# Designing a nanobody against MutH

The target is the DNA mismatch repair protein MutH from Gammaproteobacteria: MQPPDTAPATPEELLARSYRIAGLSLGELAELAHVAIPENLQRHKGWPGMLIEKWLGATAGSKPQQDFPELGVELKTIPIDGNFNPLETTYVCYAPLISKPGTTWQTSNVRNKLQQVLWVPLEGDRAIPLAQRRVATAFFWQPDAREDAILQKDWEELTEMIVLGEVEKITARLGQALHIRPKAASGNVLTDAFDADGQKIKTRPRGFYLRTSFTGAVLHRHFT

The starting nanobody, numbered sequentially along its chain, is: DVQLVESGGGLVQPGGSLRLSCAASGFTLSRYATGWFRQAPGKEREFIGAIESYGGSTYYEVSEKGRFTISRDNSKNTLYLQMNSLRPEDTAVYYCAADLLGKFSGIGFYWGQGTLVTVSS

The predicted pose of the binder on its target:
């Protein structure tokens, strides 16, 4: 059993690939793929997602496009506990700190990244050694009308704060389902933004993330 | 208790057909993704295909598409695998599997005990 060399041609093929790896450990998948296992995730937070991308046939070297651009599918790994509760927020995309005129929820990168998702839950309990953590069965998700409305409201409110020069006032407590956090970047990279007086400032890059309460509802709705 | 029991295995000649059954107890099949795997001696377990919960959409490993058909009878809580045009390389133990995440068991699929299919002249 080896990682595929090609992207899946259909959503059905993608799902079948996810079923073949369900119940396998990250250690087994890494060994079969000839990938080194990091000692821990502190400096390798993206490693489990990268391993799963390899096994599902996400195209190598192509970021920041969708993981499966010909299918319009984004892959999201999500660490869970023994009750299938998510253990971490889920990164979606960078938050633009300088907005173009005319950007709407319908044209936003957040909506584009969330309109078709393959969720891949992973064991994430820290008591389980990394190599022994197992991959759960994957499932497709699209926001329903209620979920989309919540995400839209959050996006509009957060984006309005950015437009008004209030990026430094945004805390992780703002937003019901979608929130903004500093995006950890290599080194001390800063990016441009504007303050409330319209003056150009430097600040840490920001990302949009989904709260665990939102992703928890997605998981439990799927499995109940 | 949760249980999956496969039946219908046996000896069949090349080119023949066979239908496997998987009776489920302790849970409702239609609420979970369920499917079939097989394992030949000395080989790793292979995915054959699955049927999704509720909507009943089916997915097959590409090489098996057209020869094998998965179906479900909700009134009997039973999953089926219809196998046609059988070949000697189809000889394996066939396993019923269910994705019981969140309700009854751990990660991945819950497995039945398997039923042996032998394709030989």
């Amino acid at each position: 059993m080896q990682p595929p060399d090609t992207a899946p041609a259909t959503p059905e093929e993608l799902l079948a690939r996810s079923y073949r790896i369900a119940g396998l450990s990250l250690g087994e998948l890494a060994e079969l793929a000839h990938v080194a296992i990091p000692e821990n995730l502190q400096r390798h937070k993206g490693w489990p997602g990268m391993l799963i991308e390899k096994w599902l046939g996400a195209t190598a070297g192509s970021k920041p496009q969708q993981d499966f651009p010909e299918l319009g599918v984004e892959l999201k790994t999500i660490p869970i506990d023994g009750n299938f509760n998510p253990l971490e927020t889920t990164y979606v995309c960078y938050a633009p700190l300088i907005s173009k005129p005319g950007t709407t929820w319908q044209t936003s990168n957040v909506r584009n990244k969330l309109q078709q998702v393959l969720w891949v839950p992973l064991e994430g309990d820290r008591a389980i050694p990394l190599a022994q953590r197992r991959v759960a069965t994957a499932f497709f998700w699209q926001p329903d009308a209620r979920e989309d409305a919540i995400l839209q409201k959050d996006w509009e409110e957060l984006t309005e704060m950015i437009v008004l020069g209030e990026v430094e006032k945004i805390t992780a407590r703002l937003g019901q389902a979608l929130h903004i956090r500093p995006k950890a970047a290599s080194g001390n990279v800063l990016t441009d933004a504007f303050d409330a007086d319209g003056q150009k400032i430097k600040t840490r890059p920001r990302g949009f993330y989904l709260r665990t309460s939102f992703t928890g509802a997605v998981l439990h709705r799927h499995f109940t | 208790d949760v249980q999956l029991v496969e039946s219908g295995g046996g000896l069949v000649q090349p080119g023949g057909s066979l239908r496997l059954s998987c009776a489920a107890s302790g849970f409702t099949l239609s609420r979970y993704a369920t499917g079939w795997f097989r394992q030949a001696p000395g080989k790793e377990r292979e995915f054959i295909g699955a049927i999704e919960s509720y909507g009943g959409s089916t997915y097959y490993e590409v090489s098996e598409k057209g020869r094998f058909t998965i179906s479900r009878d909700n009134s009997k809580n039973t999953l089926y695998l219809q196998m046609n045009s059988l070949r000697p390389e189809d000889t394996a133990v066939y396993y019923c599997a269910a994705d019981l995440l969140g309700k009854f068991s751990g990660i991945g699929f819950y497995w039945g005990q398997g039923t042996l299919v032998t394709v030989s002249s």

All structures and binding effects here are computed estimates that await experimental confirmation.

## G102W

The G102W variant and the starting design are predicted to bind MutH about equally: true or false? False; the variant is predicted to bind worse. Gly102 in CDR3 only grazes MutH Phe84, and with tryptophan there the binder cannot be placed reliably. The loop may need glycine's small size or flexibility.

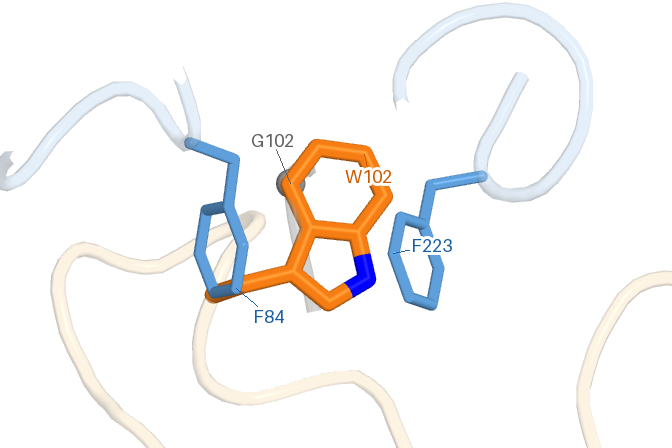
G102W is overlaid on the earlier pose, with the old residue gray, the new one orange, and MutH Phe84 and Phe223 blue. Dashes in these pictures mark polar contacts in a single prediction; the text goes by what most predictions agree on, which may be fewer bonds.

## L101R

Is the interaction with MutH likely to be reinforced by L101R? Yes, it is likely reinforced, and this design becomes the current lead. Leu101 in CDR3 rests against MutH Phe84 and Phe223. Arginine gives up Phe84 but keeps Phe223, and it both lies against MutH His222 and hydrogen-bonds to its backbone. That polar anchor may outweigh the lost hydrophobic contact.

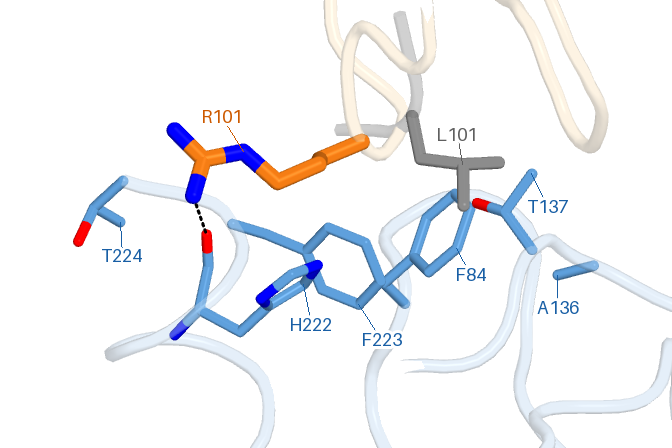
L101R is shown with MutH Phe84, His222 and Phe223.

## F109W

If F109W were the only difference from the current lead, would predicted binding remain the same? No, it would decrease. Phe109 in CDR3 sits against MutH Tyr19, Ala22 and Thr137. Tryptophan adds a hydrogen bond to the Tyr19 backbone but loses Ala22, suggesting that the larger ring fits less well.

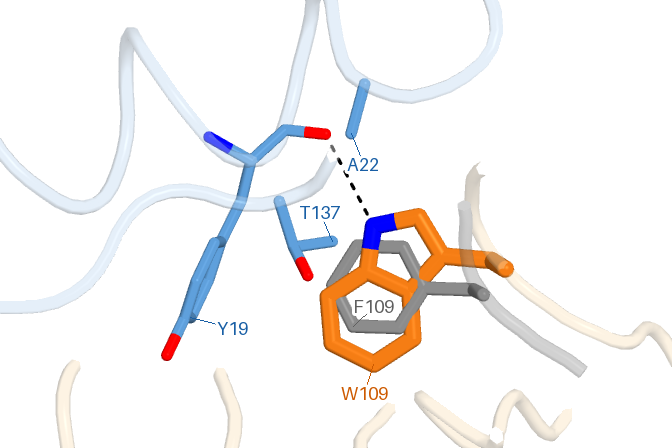
F109W is shown with MutH Tyr19, Ala22 and Thr137.

## A33T, S57K and R101S

True or false: compared with the current lead, A33T, S57K and R101S together alter binding very little? False; predicted binding improves, and all three are carried forward.

In CDR1, Thr33 brushes MutH Tyr19 as alanine does. In CDR2, Lys57 just reaches MutH Glu12, whereas serine has no lasting contact. In CDR3, Ser101 loses arginine's contacts with MutH His222, keeps Phe223 and regains Phe84. The gain cannot be assigned to any one change.

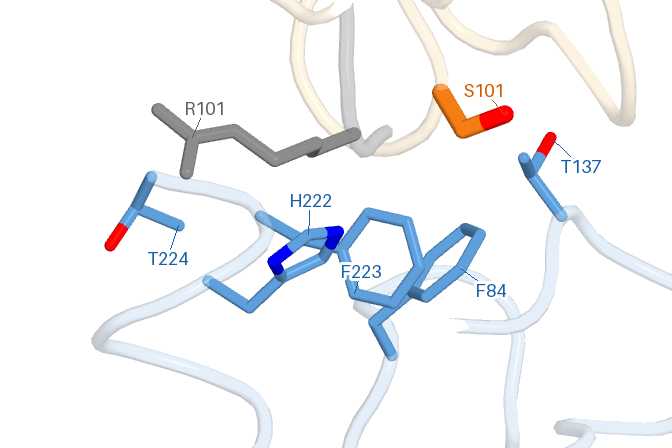
R101S is shown with MutH Phe84, Thr137, His222 and Phe223.

## S105G

How does S105G alter the way the binder recognises MutH? Predicted recognition improves, making this the current lead. Neither serine nor glycine at this CDR3 position holds a contact with the target.

Elsewhere, binder Phe37 meets MutH Tyr19, binder Tyr54 meets MutH Arg221, and binder Ser53 hydrogen-bonds to the MutH His222 backbone. Binder Ala50 and Phe109 lose MutH Tyr19 and Ala22, respectively. Glycine's backbone freedom may let the binder settle more favorably.

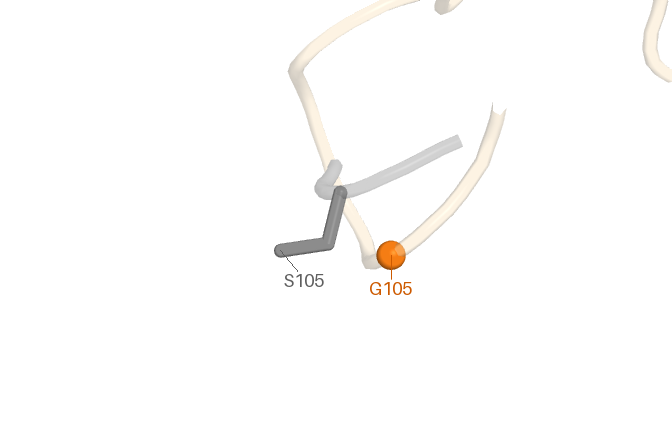
S105G is shown with no MutH residue near enough to draw.

## Y59R

The Y59R variant and the current lead are expected to bind about equally: true or false? False; the variant is expected to bind better and takes over as the current lead. Tyr59 in CDR2 lies against MutH Glu12, Leu15 and Phe140. Arginine loses Leu15, keeps the others and forms a salt bridge with Glu12. Pairing these opposite charges plausibly explains the gain.

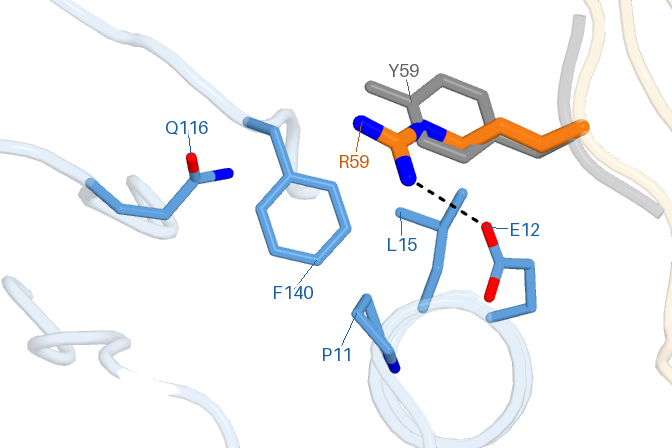
Y59R is shown with MutH Glu12, Leu15 and Phe140.

## G108S

Is G108S likely to reinforce the interaction? No, it likely undermines it. Gly108 in CDR3 skims MutH Ala22, Gly23 and Thr137, while serine keeps no stable contact and the binder shifts.

The salt bridge from binder Glu44 to MutH Arg20 disappears, as do contacts with MutH Phe140 and Thr10. New interactions with MutH Met1, Tyr19 and Thr137 apparently do not compensate. Even a small side chain may crowd this spot.

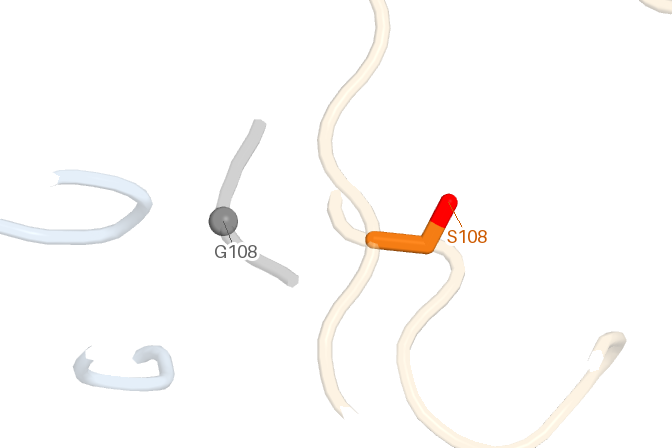
G108S is shown with the earlier binder overlaid on the new pose and no MutH residue near enough to draw.

## R31L

If R31L were the only difference from the current lead, would predicted binding remain the same? No, it would decrease sharply. Arg31 in CDR1 makes only glancing contact with MutH Thr224, yet the leucine variant has no dependable binding pose. So light a contact does not explain so large a loss.

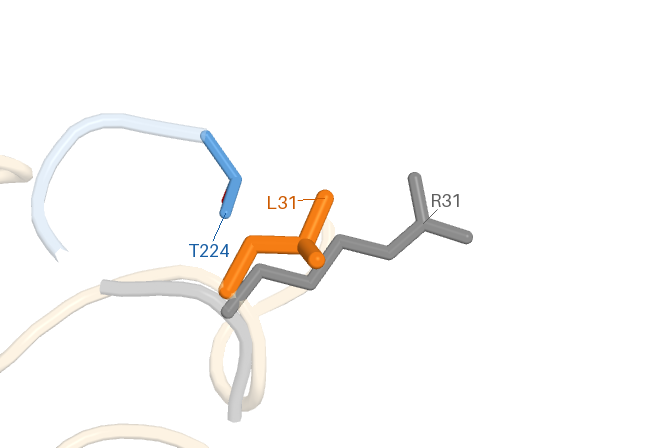
R31L is overlaid on the earlier pose beside MutH Thr224.

## T33Y

True or false: compared with the current lead, T33Y affects binding very little? False; modelled binding deteriorates. Thr33 in CDR1 lightly touches MutH Tyr19 and His222. Tyrosine presses against Tyr19 and hydrogen-bonds to it, but binder Ser53 loses its bond to the His222 backbone. Binder Tyr54 and Arg59 also lose MutH Arg221 and Phe140, respectively. The ring seems to gain its contacts at CDR2's expense.

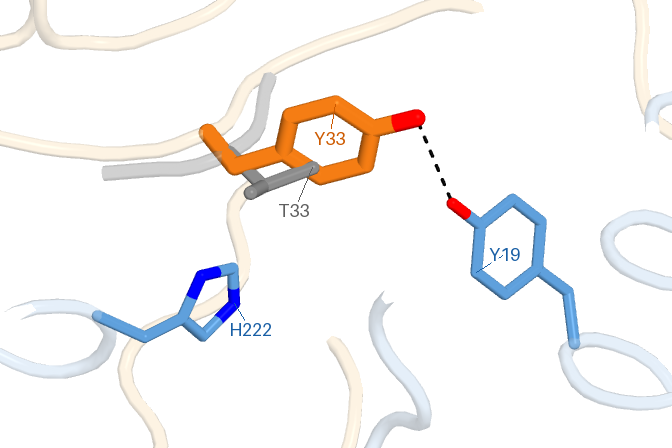
T33Y is shown with MutH Tyr19 and His222.

## Y54G, R59Y and F104T

How do Y54G, R59Y and F104T together alter recognition of MutH? Predicted recognition worsens. In CDR2, Gly54 loses the contact with MutH Arg221, while Tyr59 exchanges MutH Phe140 and the Glu12 salt bridge for Leu15. CDR3 position 104 has no lasting target contact either way.

Among other shifts, binder Glu44 loses its salt bridge and binder Ser53 its bond to the target backbone. Reversing the favorable Y59R probably contributes, but the effects of the other changes cannot be separated.

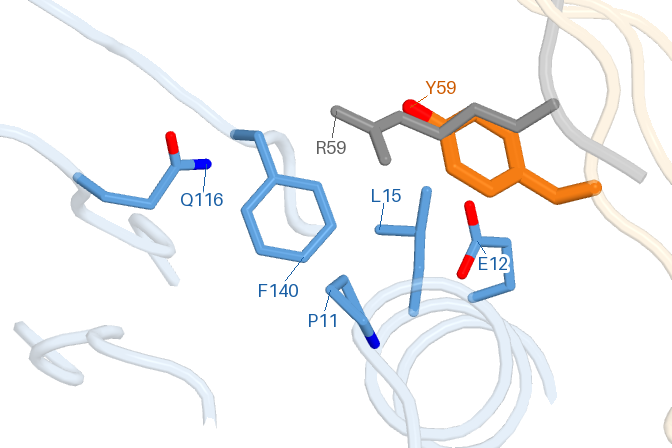
R59Y is shown with MutH Glu12, Leu15 and Phe140.

## K103Y

The K103Y variant and the current lead bind about equally: true or false? True, according to the prediction, so the current lead stays. Lys103 in CDR3 only brushes MutH Phe223 and Thr224. Tyrosine keeps neither contact, and binder Val62 parts from MutH Thr10, which suggests that these contacts contribute little.

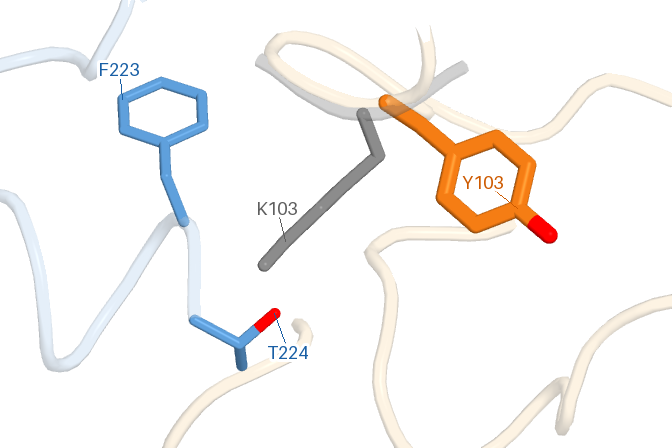
K103Y is shown with MutH Phe223 and Thr224.

## R31L, Y54E and F109L

Is the interaction likely to be reinforced by R31L, Y54E and F109L together? No, it is likely to be severely undermined. Leu31 in CDR1 loses the light touch on MutH Thr224, Glu54 in CDR2 loses MutH Arg221, and Leu109 in CDR3 keeps MutH Tyr19 but loses Thr137. Binder Ser53 also loses its bond to the target backbone. R31L alone causes a large predicted loss, so the cost of the other two is uncertain.

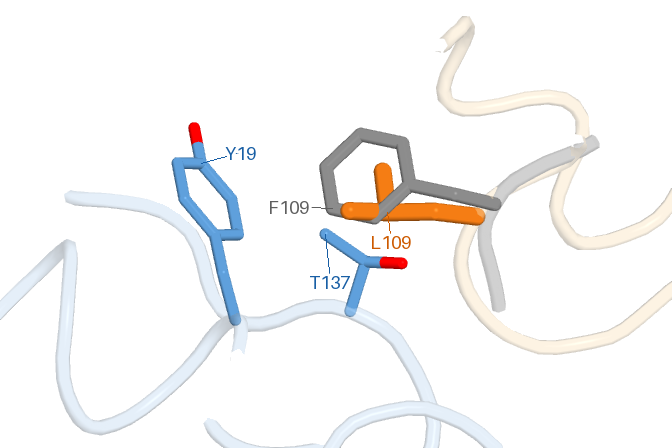
F109L is shown with MutH Tyr19 and Thr137.

## T33N

If T33N were the only difference from the current lead, would computed binding remain the same? No, it would decrease. Asparagine replaces threonine's faint contacts with MutH Tyr19 and His222 with a hydrogen bond to His222. As with T33Y, however, binder Ser53 loses its bond to the His222 backbone. Both CDR1 changes may disturb an interaction worth more than the one they add.

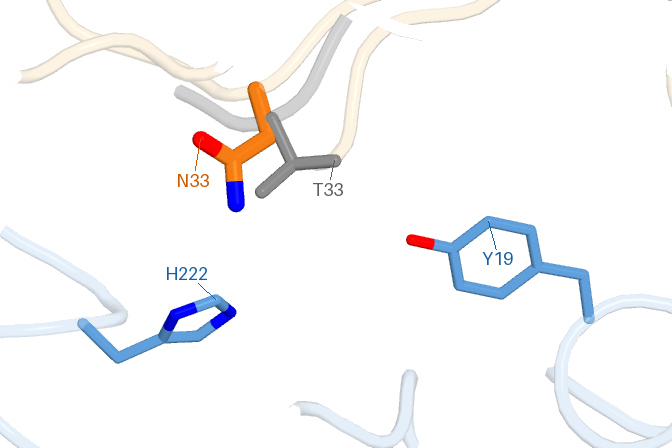
T33N is shown with MutH Tyr19 and His222.

## R31E

True or false: compared with the current lead, R31E affects binding very little? True; predicted binding is about the same, and Arg31 stays. Where arginine grazes MutH Thr224, Glu31 hydrogen-bonds to it through its own backbone. Since charge reversal is tolerated and leucine is not, this CDR1 position may need polarity more than a particular charge.

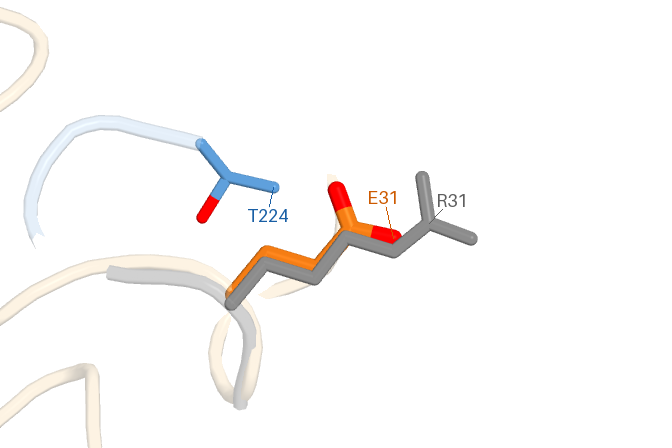
R31E is shown with MutH Thr224.

## G108V

How does G108V alter the way the binder recognises MutH? Predicted recognition worsens greatly. Glycine lies close to MutH Ala22, Gly23 and Thr137, and with valine no reliable pose emerges. Branched valine does more harm than the smaller serine, consistent with tight space or a CDR3 backbone shape that needs glycine.

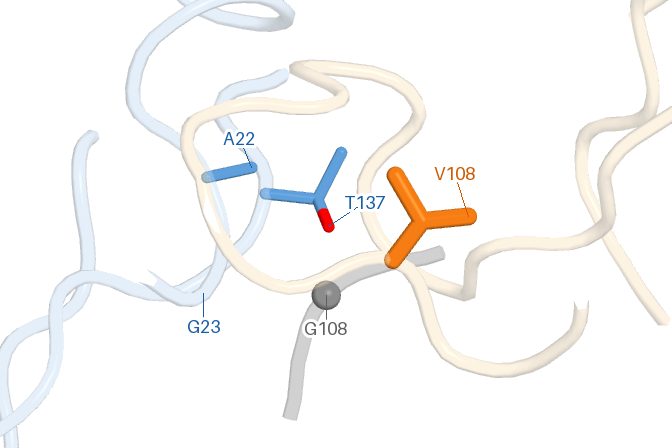
G108V is overlaid on the earlier pose beside MutH Ala22, Gly23 and Thr137.

## K103H

The K103H variant and the current lead bind about equally: true or false? True; computed binding is similar, and the change is not kept. In place of lysine's light contacts with MutH Phe223 and Thr224, histidine hydrogen-bonds to the Phe223 backbone. Lysine, tyrosine and histidine all fare alike, so this CDR3 position appears permissive.

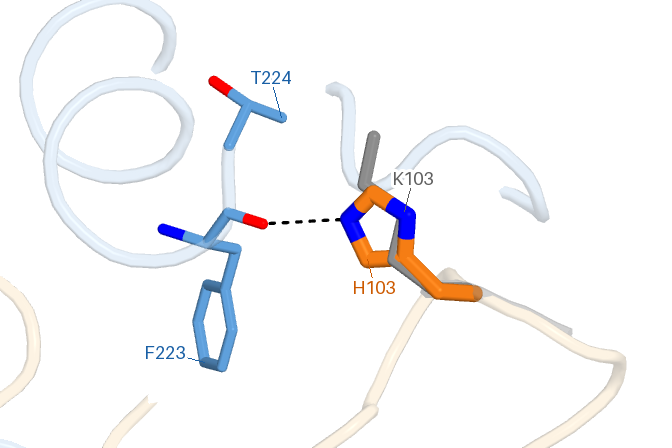
K103H is shown with MutH Phe223 and Thr224.

## F109K

Is F109K likely to reinforce the interaction? No, it likely undermines it badly. In the current lead, Phe109 in CDR3 nestles against MutH Tyr19 and Thr137, whereas the lysine variant cannot be positioned with confidence. A flexible, charged chain is probably a poor substitute for the ring. Together with F109W, this suggests that both size and hydrophobic character matter.

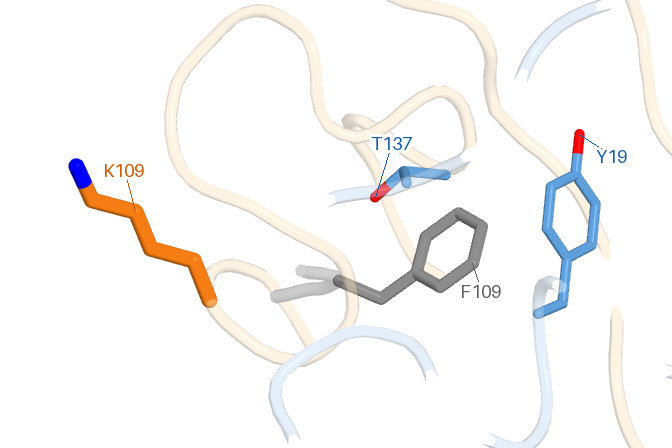
F109K is overlaid on the earlier pose beside MutH Tyr19 and Thr137.

## What MutH wants from a binder

The best design overall carries A33T, S57K, Y59R, L101S and S105G. It has a confidently modelled interface and is predicted to bind far better than the starting nanobody.

Its sequence is: DVQLVESGGGLVQPGGSLRLSCAASGFTLSRYTTGWFRQAPGKEREFIGAIESYGGKTRYEVSEKGRFTISRDNSKNTLYLQMNSLRPEDTAVYYCAADLSGKFGGIGFYWGQGTLVTVSS

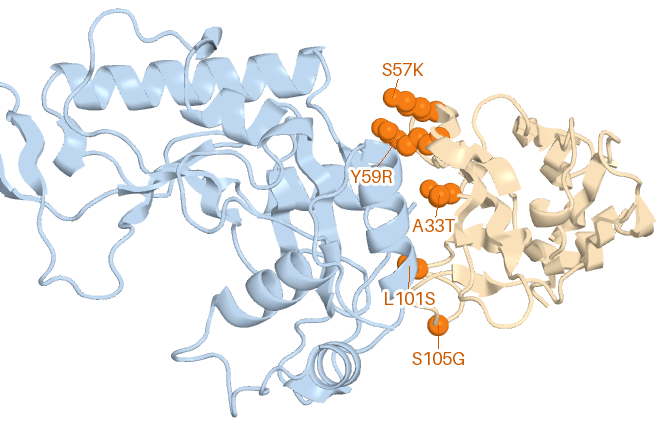
The final complex shows MutH in pale blue and the binder in pale orange, with side chains that differ from the start as orange spheres.

The predictions favor aromatic rings around MutH Tyr19, supplied by framework Phe37 and Phe47 and by Phe109 in CDR3. In the same loop, hydrophobic Ile107 lies against MutH Phe84, Glu123, Arg134 and Ala136, while polar Asp99 and Ser101 hydrogen-bond to MutH Thr137. Of these positions, only 101 and 109 are varied, so the roles of the others rest on modelled contacts alone.

The favored design also matches charges, pairing binder Arg59 with MutH Glu12 and binder Glu44 with MutH Arg20. In CDR2, Ser53 hydrogen-bonds to MutH His222 and Tyr54 rests on MutH Arg221.

Elsewhere in the binder, the predictions favor glycine at 102, 105 and 108, threonine over tyrosine or asparagine at 33, and a polar residue at 31, with latitude at 103. They argue against leucine at 31, tryptophan or lysine at 109, added bulk at 102 or 108, and new hydrogen bonds that come at the cost of established contacts.